Researcher: The target is a RICIN domain-containing protein from Streptomycetaceae: MTDIWGTGPDSPVVSGGTYQVKLSSGQAMDDPGSSTARGTQLIVWPATTGANQKWTFTANGDGTYQLKNQASGLCADDSDASTAPGSKIIQWTCNGNANQHWSVVPSGSGYALVNQRSGLAVTAGAAGSGSPLTQQAGTGGSLQSWTFTQAG

The starting minibinder is: LREEIRRIVEEARKRGYEIHIDRKNGWIVVSKNGGFMVLFLNLPEFRKEPSAAREQIEERLALNPGLVKSEEARAFLFRALSRILELLVLQ

In silico complex, binder last:
Amino acid sequence: MTDIWGTGPDSPVVSGGTYQVKLSSGQAMDDPGSSTARGTQLIVWPATTGANQKWTFTANGDGTYQLKNQASGLCADDSDASTAPGSKIIQWTCNGNANQHWSVVPSGSGYALVNQRSGLAVTAGAAGSGSPLTQQAGTGGSLQSWTFTQAG
Amino acid sequence: LREEIRRIVEEARKRGYEIHIDRKNGWIVVSKNGGFMVLFLNLPEFRKEPSAAREQIEERLALNPGLVKSEEARAFLFRALSRILELLVLQ
């Protein structure tokens, strides 16, 4: 049983910090082709040093974070503020709405990224390169368990 | 309030559910066998509009049939989480 009085483990990220966000396979959350287009669906891709795989976490003040892509300047977003499992995770103009707010929650050997609007977890369709990100019910599985490597 | 929340968490454990409350990060996680659901704590809103808390609980339970596999489980979790949120609001 974890601490129920709010003194549990510190967050694996610090507000203002920039990270690669990776599955246990080593695949990183990726803005494909360093797209600057709003609505581009995010993917997993082999880890590189590219800015398109660097995400700046900014605390929203309520325990959630904004995730901003260093290459595009756009934010990780629950497409159309959907609550449906299987809906796309995209990048979009940063706007402060709940569908761009992500809680970092222990899950499996890492952390789930859970959308404030939907309550669903960022999930890779498969471990393979280019697999699209969607949001799904929390399972504790490796395709929705992320680790954070500080990247400058 | 702590002792009552502790008793609720222990009762959930007897039914195979772990309940983790993280007030610092603003969430409650309910898990069983790796599956999980998350409630986001908006205590000011819940204090002002208690039905908002119950509405979130209902929504999460409905969205997680793999975690909540019977009406008995749903009813238990609804009562347990509702009471936990009431107690947290009183803090």

Modeller: All structures and binding outcomes here are computed predictions, not measurements.

Researcher: Do histidine in place of the binder's Leu1 and arginine in place of Ile5 favour binding or disfavour it?

Modeller: Neither, the prediction suggests, so the starting design stays. In the first helix, Arg5 lies against target Trp5 as isoleucine did, while binder positions 1 and 2 lose touch with that tryptophan.

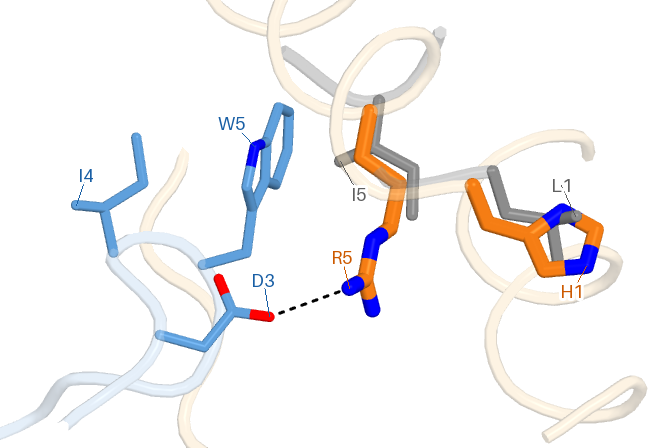
Arginine in place of Ile5 and histidine in place of Leu1 near target Trp5, with old side chains gray, new ones orange and target residues blue. Here and below, any dashes link polar atoms that lie close in one sampled model; the text follows the consensus of the predictions, so the two can differ.

Researcher: Do valine in place of binder Ile21 and histidine in place of Val38 disrupt association?

Modeller: Yes, predicted association suffers. Val21 still meets target Ile4. On the third strand, His38 hydrogen-bonds to target Ser103 and keeps Val114 but loses Val105. A polar ring may suit those valines poorly, though neither edit is isolated.

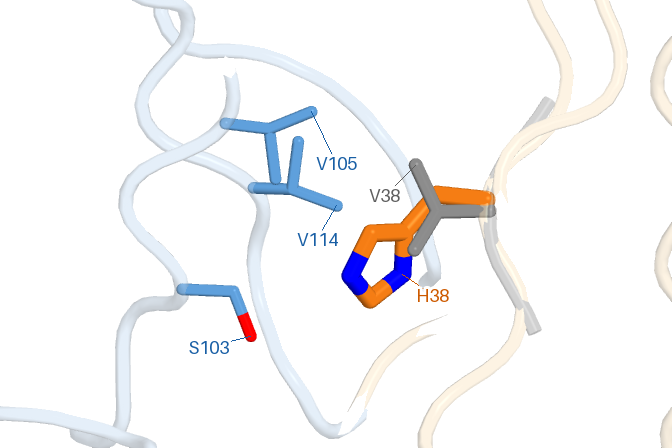
Histidine in place of Val38, with target Ser103, Val105 and Val114.

Researcher: With tyrosine in place of Phe36 and lysine in place of Arg60, is the binder stronger or weaker than the running best?

Modeller: Far weaker, as modelled. Phe36, on the third strand, nestles against target Ser107, Ala112, Gly138 and Thr139, while Arg60, in the third helix, skims target residues 116 to 119. The variant cannot be placed reliably, so there are no new contacts to explain the loss.

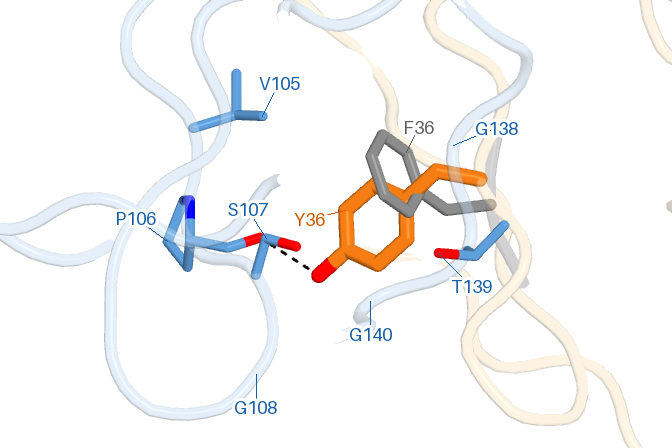
Tyrosine in place of Phe36, with target Ser107, Gly138 and Thr139.

Researcher: Would tyrosine in place of His20 and tryptophan in place of Val38 make the binder worse or better?

Modeller: Worse, by prediction. Tyr20 gains a hydrogen bond to target Gly8's backbone. Trp38 reaches beyond the target's valines to Ala112, Ala121 and Gly138, but binder Phe36 loses target Ala112. The larger ring may crowd its neighbour.

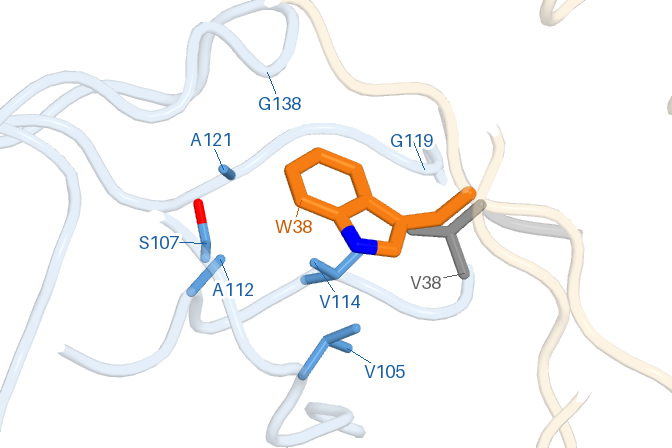
Tryptophan in place of Val38, with target Val105, Ala112 and Val114.

Researcher: With isoleucine in place of binder Phe36, would the complex be more or less stable?

Modeller: Less stable, as computed. The backbone hydrogen bond to target Gly138 survives, but contact with Ser107, Ala112 and Thr139 goes. A shorter, branched side chain apparently cannot cover the surface that the flat ring spans.

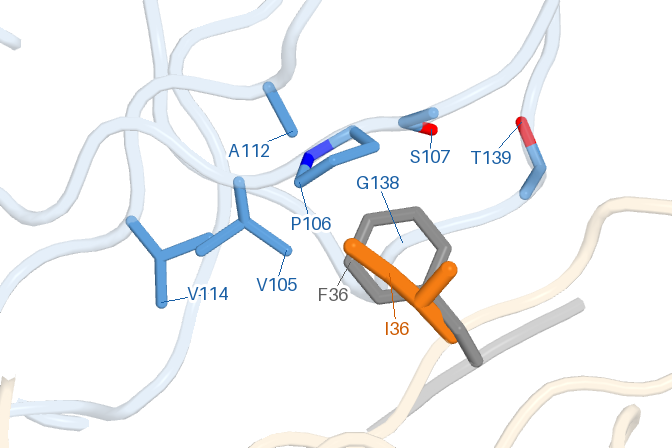
Isoleucine in place of Phe36, with target Ser107, Ala112 and Gly138.

Researcher: Do arginine in place of binder Asn25 and methionine in place of Val29 favour binding or disfavour it?

Modeller: They favour predicted binding, and both enter the running best. Where asparagine only grazed the target, Arg25 reaches from its loop to hydrogen-bond with the backbone of target Pro9 and Asp10. On the second strand, the longer, nonpolar Met29 settles against target Val105, which valine scarcely reached. Either edit could be responsible.

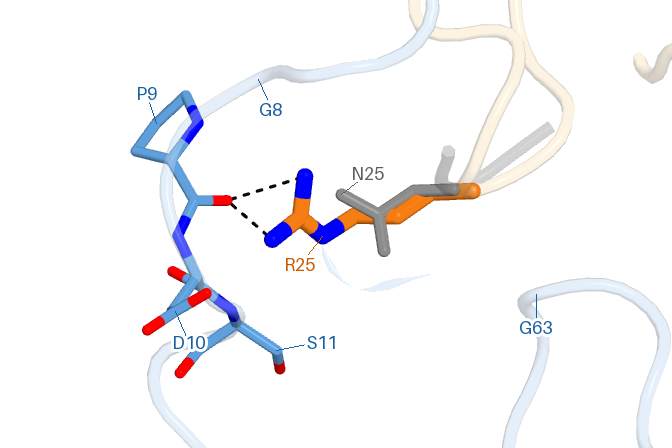
Arginine in place of Asn25, with target Pro9 and Asp10.

Researcher: Do valine in place of binder Ile5 and asparagine in place of Gln91 disrupt association?

Modeller: No, predicted association is about the same, and neither is kept. Both shorter side chains draw back from target Trp5, suggesting some tolerance for looser packing there.

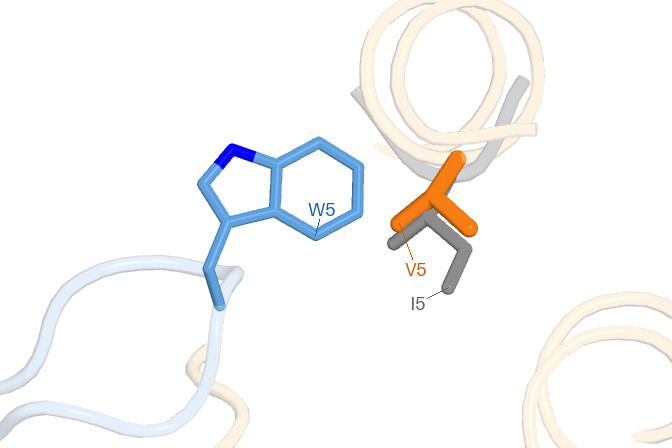
Valine in place of Ile5, with target Trp5.

Researcher: Does arginine in place of Lys24 give a stronger binder or a weaker one?

Modeller: Neither; it is expected to bind equivalently, so lysine stays. This loop residue only brushes target Asp10 in the running best, and arginine, though also positive, finds no lasting partner.

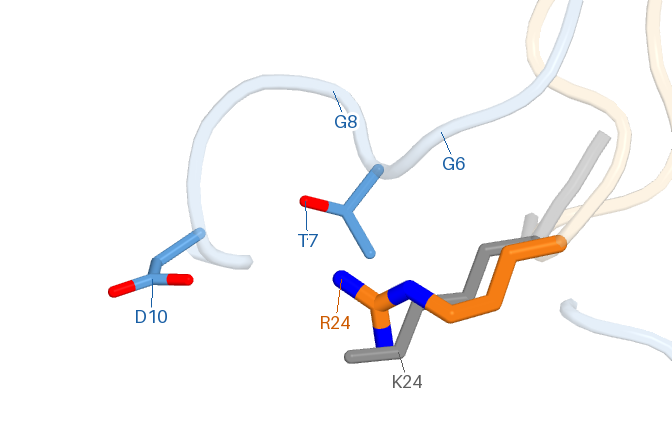
Arginine in place of Lys24, with target Gly8 and Asp10.

Researcher: Would valine in place of Ile21 and histidine in place of Arg60 make the binder worse or better?

Modeller: Far worse, in the prediction. On the first strand, Val21 loses a faint contact with target Ile4. Arg60 rests against target Gly119, which the shorter histidine hardly reaches. That may matter, but such small changes don't explain the size of the drop.

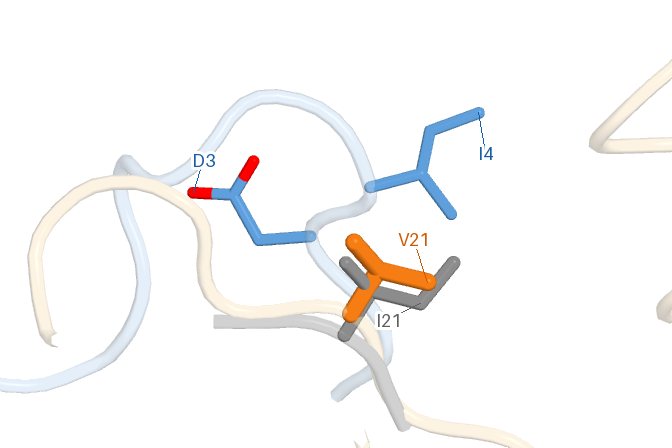
Valine in place of Ile21, with target Asp3 and Ile4.

Researcher: With histidine in place of both Arg25 and Arg60 in the binder, would the complex be more or less stable?

Modeller: Less stable, as modelled. His25 loses the hydrogen bonds to target Pro9 and Asp10, His60 again loosens from target Gly119, and binder Leu63 leaves target Pro85. Each variant replacing Arg60 has fared badly, though always alongside another edit.

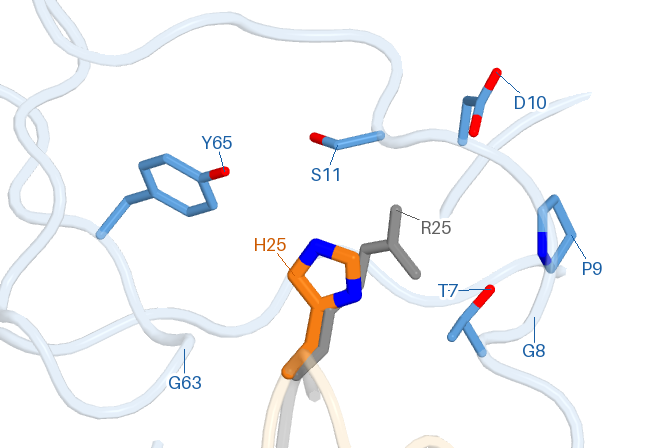
Histidine in place of Arg25, with target Pro9 and Asp10.

Researcher: Do glutamate in place of binder Arg2 and tryptophan in place of Phe36 favour binding or disfavour it?

Modeller: They are predicted to disfavour it. Glu2 gives up target Trp5. Trp36 hydrogen-bonds to target Ser107 and extends to Val114 and Ala121, but binder Val38 loses target Val114. Positions 36 and 38 may again compete for room, although the glutamate could also be costly.

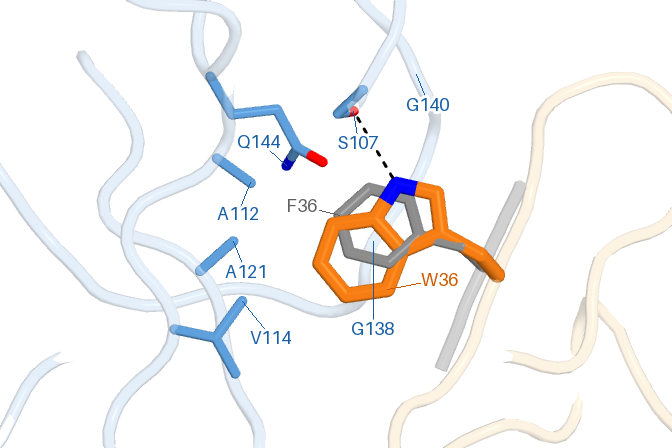
Tryptophan in place of Phe36, with target Ser107, Val114 and Ala121.

Researcher: Do asparagine in place of binder Arg25 and leucine in place of Gly35 disrupt association?

Modeller: No, predicted association improves, and both join the running best. Leu35, on the third strand, lays a side chain against target Thr139, where glycine had none to offer. Restoring Asn25 sacrifices the hydrogen bonds to target Pro9 and Asp10, so these appear dispensable.

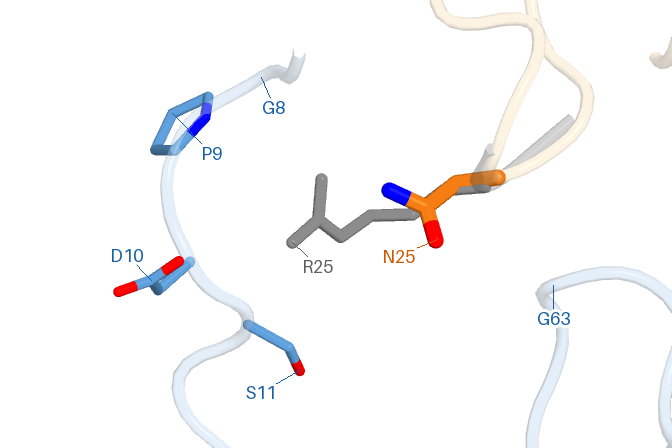
Asparagine in place of Arg25, with target Pro9, Asp10 and Gly63.

Researcher: Is the binder stronger or weaker with asparagine in place of Leu35?

Modeller: Neither; modelled binding is equivalent, and leucine stays. Asn35 only grazes target Gly138 and Thr139, so leucine's closer packing seems unnecessary.

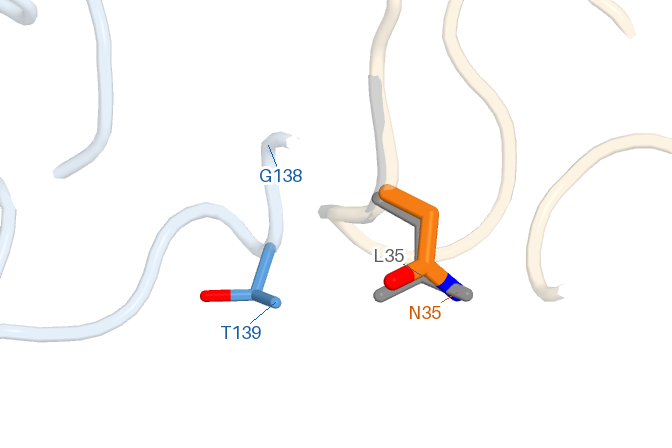
Asparagine in place of Leu35, with target Gly138 and Thr139.

Researcher: Would glutamine in place of Leu35 and glutamate in place of Gln91 make the binder worse or better?

Modeller: Neither, by prediction, so the running best stands. Gln35 eases off target Thr139 and Glu91 loses a slight touch on target Trp5, while binder Asn42 and Leu43 gain contacts with target Asp62 and Gln116, respectively. Perhaps position 35 mainly benefits from not being glycine, whose flexibility can unsettle a strand.

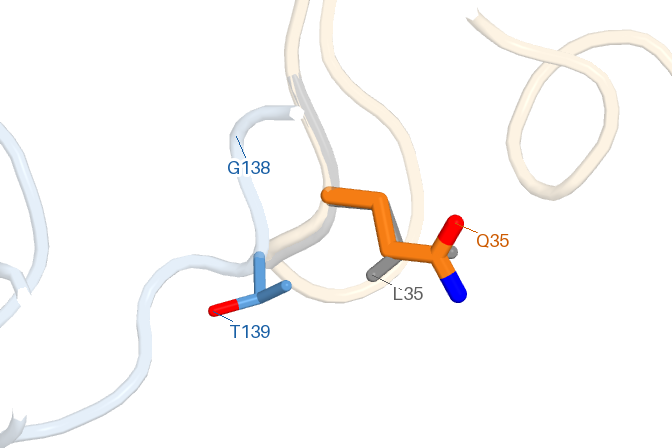
Glutamine in place of Leu35, with target Gly138 and Thr139.

Researcher: With arginine in place of binder Trp27, would the complex be more or less stable?

Modeller: More stable, as computed, and this lone edit is kept. Tryptophan, on the second strand, leaned on target Val105 and Pro106. Arginine retains Val105 and adds hydrogen bonds to target Ser103 and the Val104 backbone. Its nonpolar stem and hydrogen-donating tip probably suit this strand's mix of greasy and polar groups.

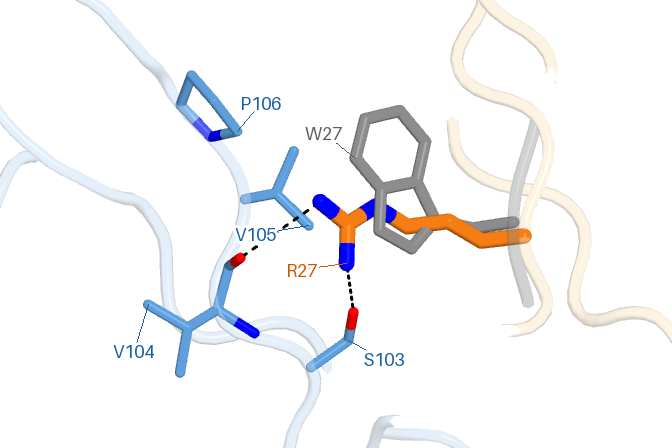
Arginine in place of Trp27, with target Ser103, Val104 and Val105.

Researcher: Which design is best overall?

Modeller: That last variant, predicted to bind far better than the start. It carries arginine in place of Trp27, methionine in place of Val29 and leucine in place of Gly35: LREEIRRIVEEARKRGYEIHIDRKNGRIMVSKNGLFMVLFLNLPEFRKEPSAAREQIEERLALNPGLVKSEEARAFLFRALSRILELLVLQ

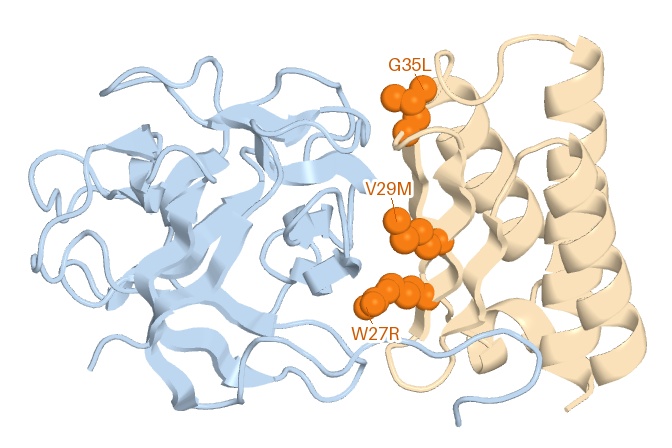
The final complex, with the target pale blue, the binder pale orange and side chains that differ from the start as orange spheres.

Researcher: What does this target want from a binder?

Modeller: The predictions favour nonpolar cover of fitting size over the target's strands: binder Phe36 against Ala112, Val38 against Val105 and Val114, and Met29 against Val105, though methionine's effect is never isolated. The unedited binder Phe40 also covers target Val114. Backbone hydrogen bonds tie binder Gly34 and Phe36 to target Gly140 and Gly138, and arginine at binder position 27 supplies donors for target Ser103 and Val104. Binder position 35 accepts leucine, asparagine or glutamine.

They also favour keeping the binder's Arg60 and Ile21, on evidence from paired edits only. Avoid isoleucine at 36, and be wary of tyrosine or tryptophan there and of histidine or tryptophan at 38. In this patch, touching more of the target need not improve predicted binding, perhaps because a neighbour loses its place.